The target was the bacterial cell division protein ZapA.

Target sequence: MAEVAIAINGRTFSIYCEDGQEQRVTDLSNYVDSRLKDIASAGAANSESHLLVLTSLMLSDEVFDLRQDLEGLSARLKNSEANQNDESEVAQVIDDLAQRIERLSARIKNAG

Starting nanobody, numbered sequentially along the chain: EVQLVESGGGLVQAGGSLRLSCVASGISIGNRIMAWYRQPPGNERDWVATIIGHFTVYADSVKGRFTVSRDNAKNTLYLQMNSLEPEDTATYYCWDLNEKIWGQGTLVTVSS

This is the structural model for those sequences.
């Protein structure tokens, strides 16, 4: 276990994490603090508690937006896979035609 | 250059409505943090409302009467003001967090 000191709105907190996760905890705290400062400078909060609630909602909203974007990308990938299956079907038709041509060629040679 | 231009102010009787517009140029307003402020005659600039992504937060004095919205296609932030009172008389300013710029203001006068 590792201990990381983080700062949010000028207040320090100790966070425990798995060894090797210290930089991630630091990066997360800096991201949260940056968003908090943005909201504070926009005049919307009337207390530290209110500021933290608004920051939490903004971060949650980003998560919802990212989930929606990810779902959209996933849908486009499935459509791209379906298009590849269509190409496979065309290849199958070509193979079927090639076999018919070979059978016809064999019949012509035996006729004569 | 980046500019914010407010419009829609004017003289209105108490109980009336106005819609203010803030047209941005040189930037896309997107999901930016933006705010409306107002400066009553002879007083300091007061916070009115802030839009944070999909959220809006309002000063207590305007809750239920004012609504902020944005139209990204028109690159415009709106302030719909209903049930106007003489105390709402002020020059209204649009503000953008990212560029930290103000518009020139639009005067709203509410007569009793």
């Amino acid at each position: 276990m590792a201990e990381v000191a983080i700062a949010i709105n000028g207040r320090t907190f100790s966070i425990y994490c798995e060894d090797g996760q210290e930089q991630r905890v630091t990066d997360l705290s800096n991201y949260v603090d940056s968003r908090l400062k943005d909201i504070a400078s926009a005049g919307a909060a009337n207390s530290e508690s209110h500021l933290l609630v608004l920051t939490s909602l903004m971060l949650s909203d980003e998560v919802f937006d990212l989930r929606q974007d990810l779902e959209g990308l996933s849908a486009r990938l499935k459509n791209s896979e379906a298009n590849q299956n269509d190409e496979s079907e065309v290849a199958q038709v070509i193979d079927d035609l090639a076999q018919r041509i070979e059978r016809l060629s064999a019949r012509i040679k035996n006729a004569g | 250059e980046v500019q914010l231009v407010e419009s829609g102010g004017g003289l209105v009787q108490a109980g009336g409505s106005l819609r203010l517009s803030c047209v941005a140029s040189g930037i896309s307003i997107g999901n930016r943090i933006m705010a409306w402020y107002r400066q009553p005659p002879g007083n300091e600039r007061d916070w009115v409302a802030t839009i944070i992504g999909h959220f809006t937060v309002y000063a207590d004095s305007v809750k239920g009467r004012f609504t902020v919205s944005r139209d990204n296609a028109k690159n415009t932030l709106y302030l719909q003001m209903n049930s106007l009172e003489p105390e709402d008389t002020a020059t209204y300013y649009c503000w953008d967090l990212n560029e930290k710029i103000w518009g020139q203001g639009t005067l709203v006068t509410v007569s009793s």

All structures and outcomes described here were computed by a predictive model, and none was confirmed by experiment.

The first step changed the binder's Thr50 to Ser in CDR2, and predicted affinity fell. Threonine had hydrogen-bonded to the backbone of target Ala42 while resting against target Ala44. Serine kept the bond but lost the Ala44 contact, suggesting that threonine's extra methyl group filled useful space. The starting design remained the current lead.

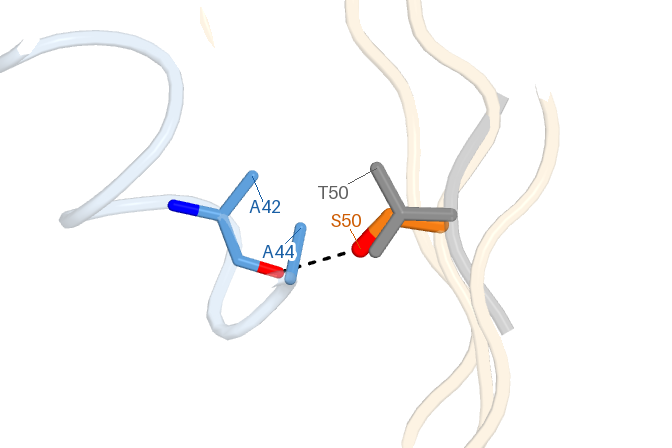
Thr50 to Ser beside target Ala42 and Ala44, with the old side chain in gray, the new one in orange and target residues in blue. Throughout, dashed lines are the polar contacts of just the one model drawn; the discussion ignores those that don't recur across predictions.

The second step changed Phe55 to Gly, also in CDR2, and the variant was predicted to bind far more weakly. The aromatic ring had covered the hydrophobic side chains of target Leu57 and Met58. The variant could not be placed reliably, so its contacts were unknown, but glycine probably left that patch bare and loosened the loop.

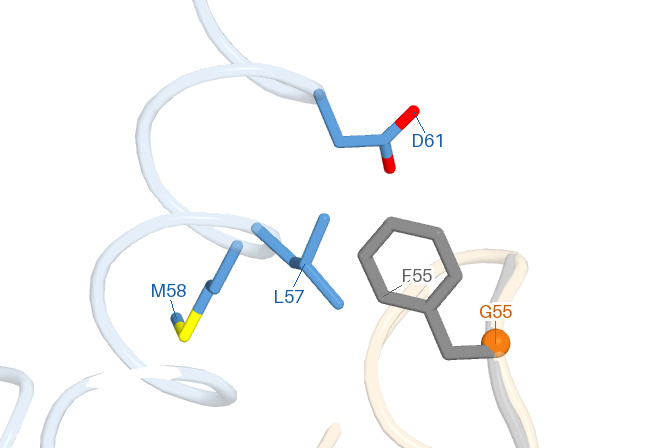
Phe55 to Gly, overlaid on the earlier pose, with target Leu57, Met58 and Asp61.

Next, Thr50 to Val was combined with His54 to Asp in CDR2, and predicted affinity fell sharply. Both original residues had made hydrogen bonds, Thr50 to the backbone of target Ala42 and His54 to target Asp61. No dependable pose emerged. Valine lacks a hydroxyl, and aspartate would have brought a negative charge near Asp61, so either change could have been costly.

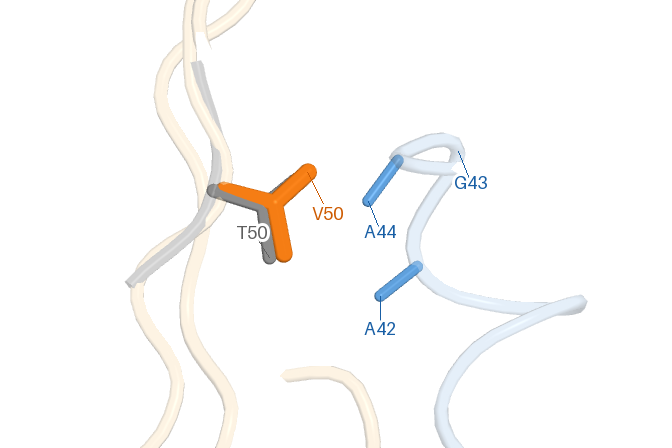
Thr50 to Val, overlaid on the earlier pose, with target Ala42, Gly43 and Ala44.

The fourth step paired Thr50 to Gly with Ile52 to Phe, giving much weaker predicted binding. Ile52, in CDR2, had nestled against target Ile39 and Met58. The variant's position on ZapA was uncertain. Glycine removed the hydroxyl that had bonded to the target backbone, and phenylalanine may have been too bulky, but the two effects could not be separated.

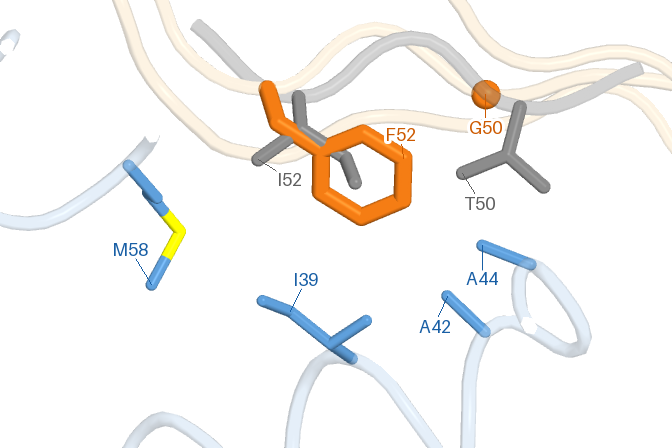
Thr50 to Gly and Ile52 to Phe near target Ile39, Ala42, Ala44 and Met58.

Ile33 to Leu in CDR1 came with Leu97 to Phe in CDR3, and predicted affinity dropped steeply. Ile33 had touched target Met58, and Leu97 had lain against target Asp38. Both replacements were still hydrophobic, which pointed to a problem of shape or size, although there was no trustworthy pose in which to check this.

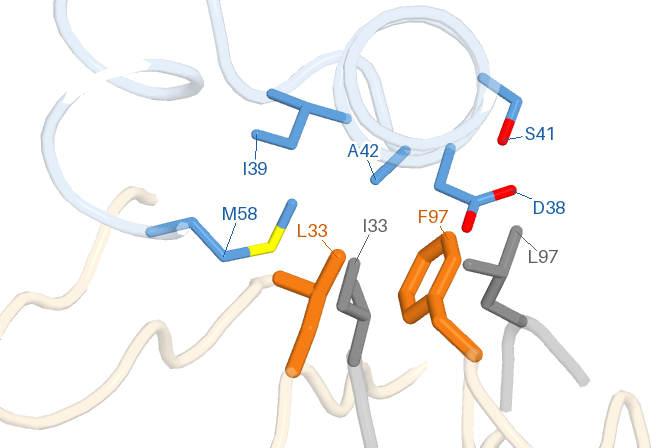
Ile33 to Leu and Leu97 to Phe near target Asp38, Ile39, Ser41, Ala42 and Met58.

The sixth step changed Gly53 to Arg in CDR2 and Asn98 to Pro in CDR3, and the design was predicted to bind more tightly. Glycine had only grazed target Asp61. Arginine stretched along target Met58, Asp61 and Glu62 and formed salt bridges with Asp61 and Asp65, though it also approached the positive charge of target Arg107. Binder position 98 had no consistent contact before or after. Matching the acidic patch was therefore the likelier explanation, but neither change was tested alone. Both were carried into the current lead.

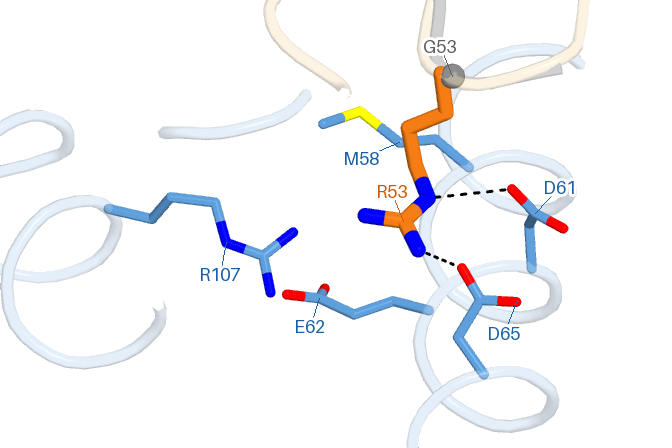
Gly53 to Arg, with the old binder overlaid on the new pose, among target Met58, Asp61, Glu62, Asp65 and Arg107.

Leu97 to Ala followed in CDR3, and predicted affinity rose. Alanine still touched target Asp38, and new contacts appeared elsewhere. Binder Ala35 met target Ala42, while Tyr37 of the nanobody framework hydrogen-bonded to the backbone of target Ser41 and Gly43. The smaller side chain apparently let the binder settle against the end of the target helix. This variant became the current lead.

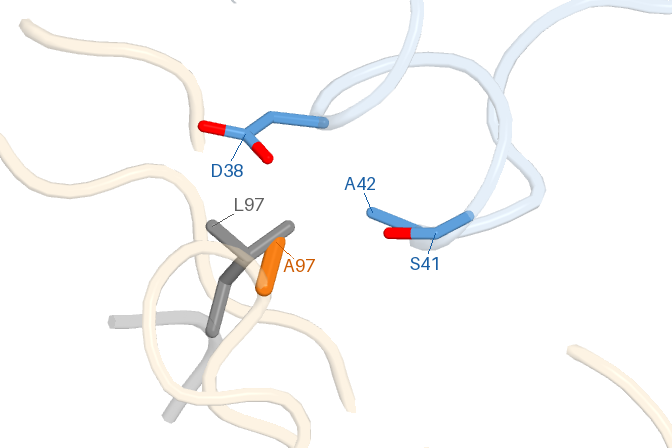
Leu97 to Ala beside target Asp38, Ser41 and Ala42.

The eighth step, Phe55 to Ile, left predicted affinity essentially unchanged. Phenylalanine had by then been contacting target Leu57 and Asp61. Isoleucine kept only Leu57, while binder His54 moved into closer contact with Asp61. Together with the earlier glycine result, this suggested that the position needed hydrophobic bulk but not necessarily a ring. The change was not adopted at this step.

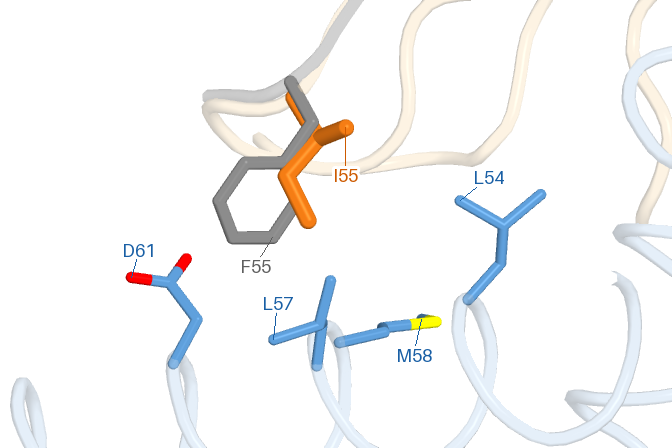
Phe55 to Ile beside target Leu54, Leu57, Met58 and Asp61.

With Ile33 to Arg and His54 to Arg together, the nanobody was predicted to bind much more weakly than the current lead. Ile33 had been lying against target Asp38, Ile39 and Met58, and His54 had bonded to target Asp61. No reliable complex was obtained. Nearby acidic residues were evidently not enough to favor this pair of arginines, perhaps because one put a long, charged side chain into a largely hydrophobic site.

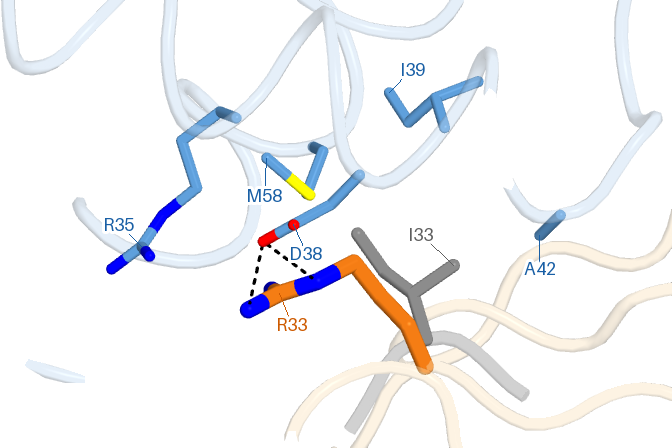
Ile33 to Arg among target Arg35, Asp38, Ile39, Ala42 and Met58.

The tenth step changed Val57 to Thr in CDR2 and Ala97 to Tyr in CDR3, and predicted affinity fell a long way. Valine had contacted target Ala44, and alanine had contacted target Asp38. The new arrangement was too uncertain to interpret. Tyrosine restored bulk where trimming had helped, and threonine made a nonpolar contact more polar, so both were plausible causes.

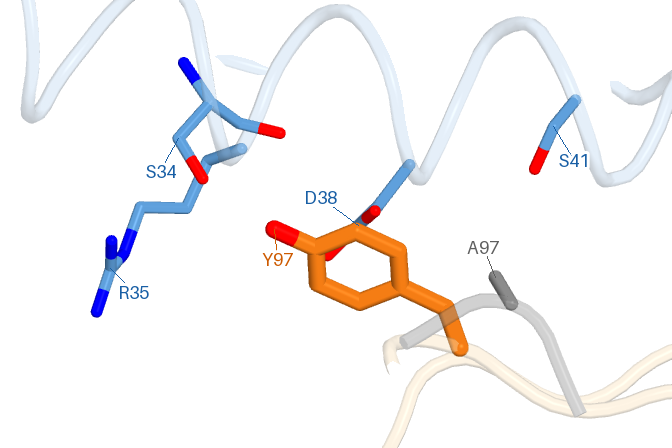
Ala97 to Tyr, overlaid on the earlier pose, with target Ser34, Arg35, Asp38 and Ser41.

Ile33 to Val was then tried with Phe55 to Ile, and predicted binding became tighter. Valine kept the contacts with target Asp38, Ile39 and Met58, while Ile55 again held target Leu57 and gave up Asp61. Binder His54 and Pro98 came to rest against target Asp61 and Asp38 respectively, and binder Lys100 lost a salt bridge to Asp38. Since Phe55 to Ile alone had been neutral, the gain seemed to depend on valine, possibly through a closer fit. Both changes entered the current lead.

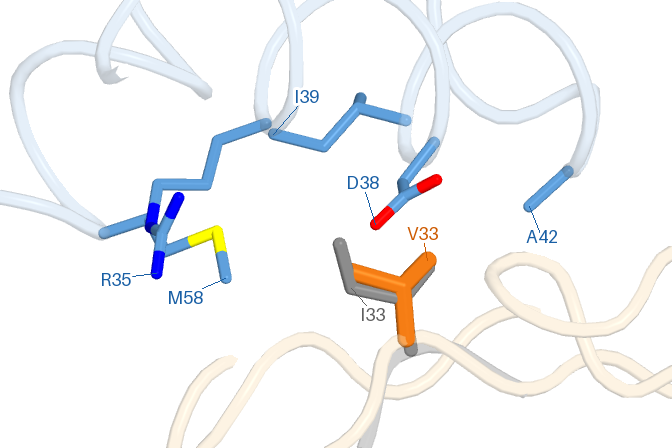
Ile33 to Val among target Arg35, Asp38, Ile39, Ala42 and Met58.

The twelfth step tested Thr50 to Val on its own, and predicted affinity fell. Valine, similar in shape to threonine, touched target Ala42 and Ala44 but could not hydrogen-bond to the Ala42 backbone. Binder Tyr37 picked up a bond to that backbone without making up the loss. Read alongside the serine result, this implied that threonine's hydroxyl and methyl both contributed.

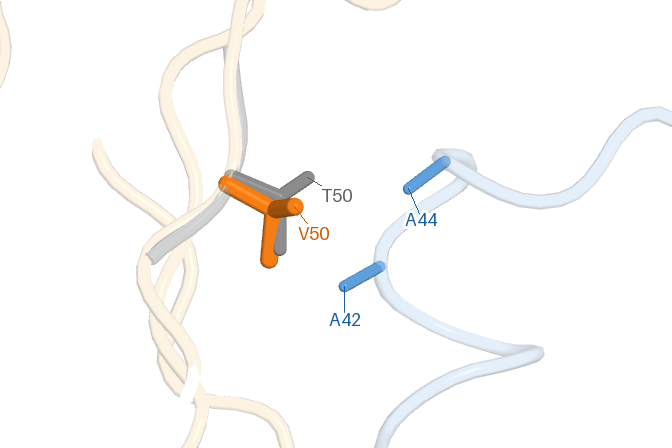
Thr50 to Val beside target Ala42 and Ala44.

Changing Ile52 to Val and Trp95 to Asp made predicted binding far weaker. Valine retained target Ile39 and Met58 but no longer reached Leu54. Trp95, in CDR3, had covered target Ser41 and Ala42 and hydrogen-bonded to both the side chain and backbone of Ser41, whereas aspartate made no lasting contact. Binder Ala97 also shifted from target Asp38 to Ala42. Losing tryptophan looked like the greater cost, though it was not isolated.

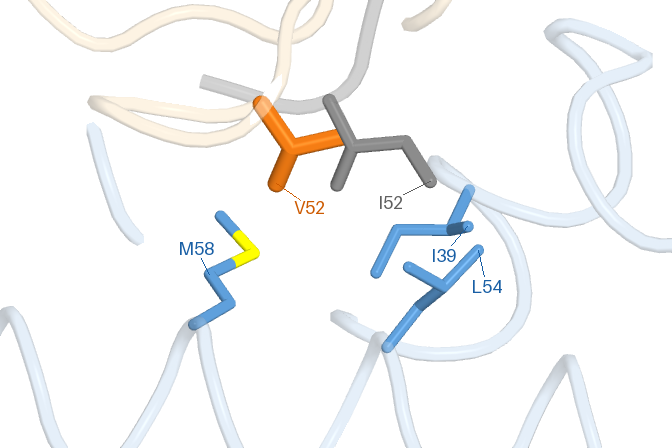
Ile52 to Val beside target Ile39, Leu54 and Met58.

The fourteenth step combined Ile55 to Val with Pro98 to Tyr, and the variant was predicted to bind more weakly. Isoleucine had sat firmly on target Leu57, but valine only brushed it and target Leu54. Tyrosine likewise scarcely reached target Asp38, where proline had rested. Binder Tyr37 lost its bond to target Gly43, and binder Trp95 lost part of its hold on target Ser41, suggesting a disturbance that spread beyond the changed sites.

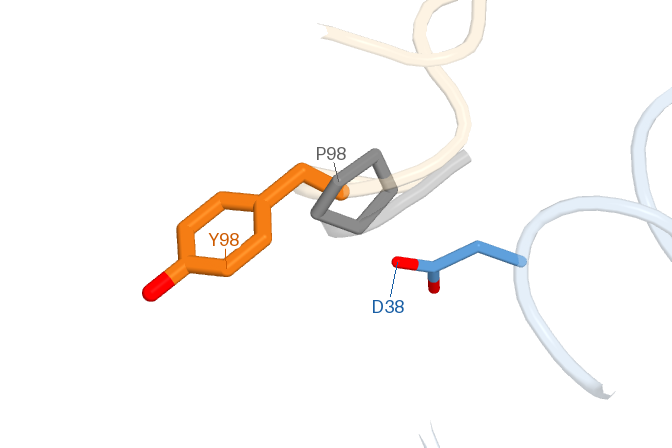
Pro98 to Tyr beside target Asp38.

Arg53 to Ser and Trp95 to Pro came next, and predicted affinity fell heavily. Serine hydrogen-bonded to target Asp61 but replaced neither arginine's salt bridges nor its broad contact with the helix. Proline made none of tryptophan's contacts with target Ser41 and Ala42. Binder Tyr37 and Ala97 also let go of target Gly43 and Asp38 respectively. The pair probably weakened two anchoring regions at once.

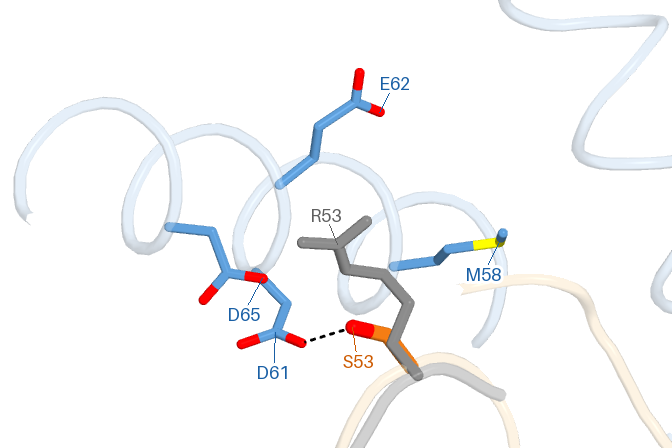
Arg53 to Ser beside target Met58, Asp61, Glu62 and Asp65.

The sixteenth step changed Val33 to Ile and Thr50 to Leu, and the design was predicted to bind far more weakly. Isoleucine touched the same target residues as valine. Leucine lay against target Ala42 and Ala44 without threonine's hydrogen bond. Binder Ala35 lost target Ala42, and binder Tyr37 traded its bonds to the target backbone at Ser41 and Gly43 for one at Ala42. The added bulk at one or both sites may have pushed the surfaces apart.

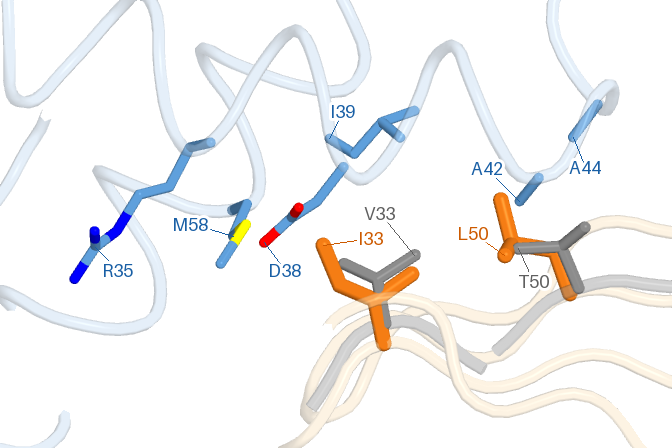
Val33 to Ile and Thr50 to Leu near target Asp38, Ile39, Ala42, Ala44 and Met58.

Two CDR1 changes, Asn31 to Asp and Val33 to Tyr, produced a large fall in predicted affinity. Neither residue at position 31 engaged the target consistently. Tyrosine kept valine's partners and added target Arg35, and binder Ala97 gained target Ala42. However, binder Tyr37 lost its bonds to the target backbone, and binder Ile52 lost target Leu54. The large ring may have gained its reach at the expense of the surrounding fit, though the new negative charge could also have mattered.

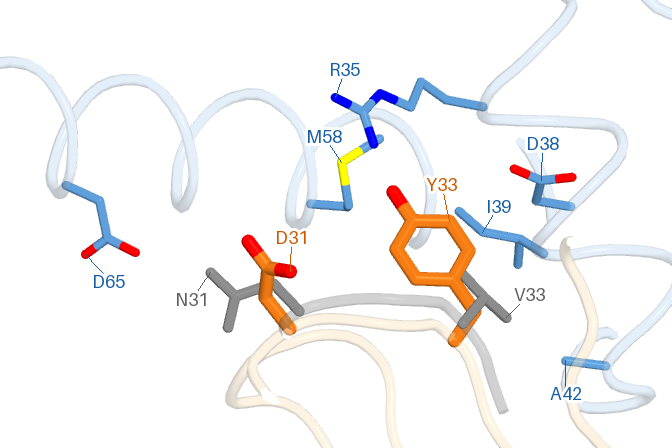
Asn31 to Asp and Val33 to Tyr with target Arg35, Asp38, Ile39, Ala42, Met58 and Asp65.

The eighteenth step changed Ile52 to Leu and Arg53 to Val, and predicted binding weakened. Leucine preserved the contacts with target Ile39, Leu54 and Met58. Valine still touched target Met58 and Asp61 but lost Glu62 and the salt bridges to Asp61 and Asp65. A new bond from the backbone of binder His54 to Asp61 did not compensate. Loss of the positive charge was the likelier cause, although leucine's different shape could not be excluded.

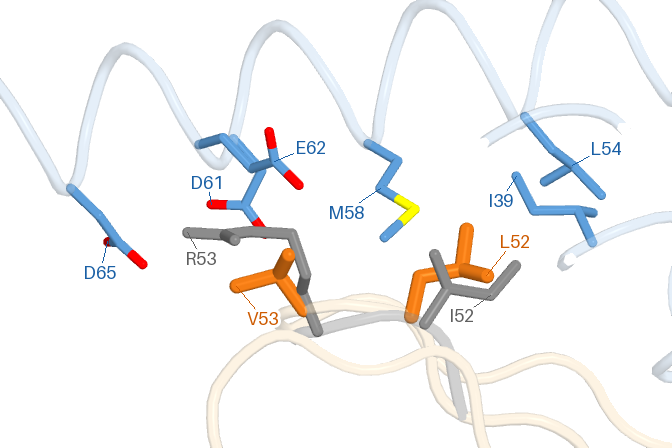
Ile52 to Leu and Arg53 to Val with target Ile39, Leu54, Met58, Asp61, Glu62 and Asp65.

The best design overall came from the eleventh step and carried Ile33 to Val, Gly53 to Arg, Phe55 to Ile, Leu97 to Ala and Asn98 to Pro. It was predicted to bind far more tightly than the starting nanobody, and its interface was modelled with confidence.

Final sequence: EVQLVESGGGLVQAGGSLRLSCVASGISIGNRVMAWYRQPPGNERDWVATIIRHITVYADSVKGRFTVSRDNAKNTLYLQMNSLEPEDTATYYCWDAPEKIWGQGTLVTVSS

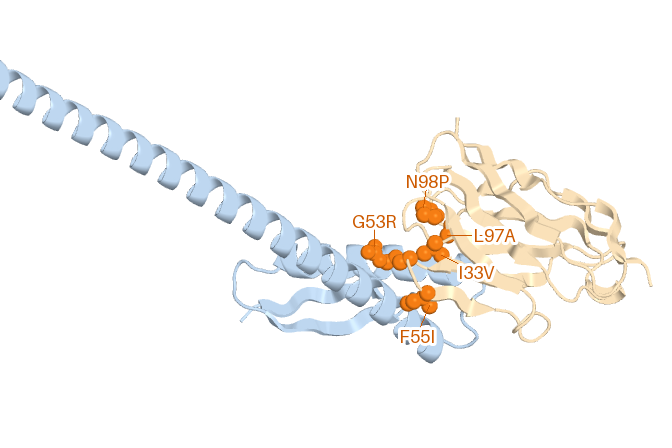
The whole final complex, with ZapA in pale blue, the nanobody in pale orange and the side chains that differ from the start as orange spheres.

Overall, the predictions favored a binder that matched three neighboring features of ZapA. At the helix end and loop from target Ser41 to Ala44, they favored close packing and hydrogen bonds to the backbone. Binder Tyr37, Trp47, Thr50 and Trp95 supplied those bonds, with Ala35 and Val57 adding nonpolar contact. On the hydrophobic patch of target Ile39, Leu54, Leu57 and Met58, they favored branched aliphatic side chains: valine at binder position 33 and isoleucine at 52 and 55, with phenylalanine about as good at 55. At the acidic stretch of target Asp61, Glu62 and Asp65, they favored a long, positive side chain at binder position 53, beside the hydrogen-bonding His54. Near target Asp38, compact residues suited CDR3, most clearly alanine at 97.

The predictions argued against replacing binder Thr50 or removing the side chain at 55. On the less direct evidence of paired changes, they also disfavored large residues at 33 and 97 and the loss of Arg53 or Trp95.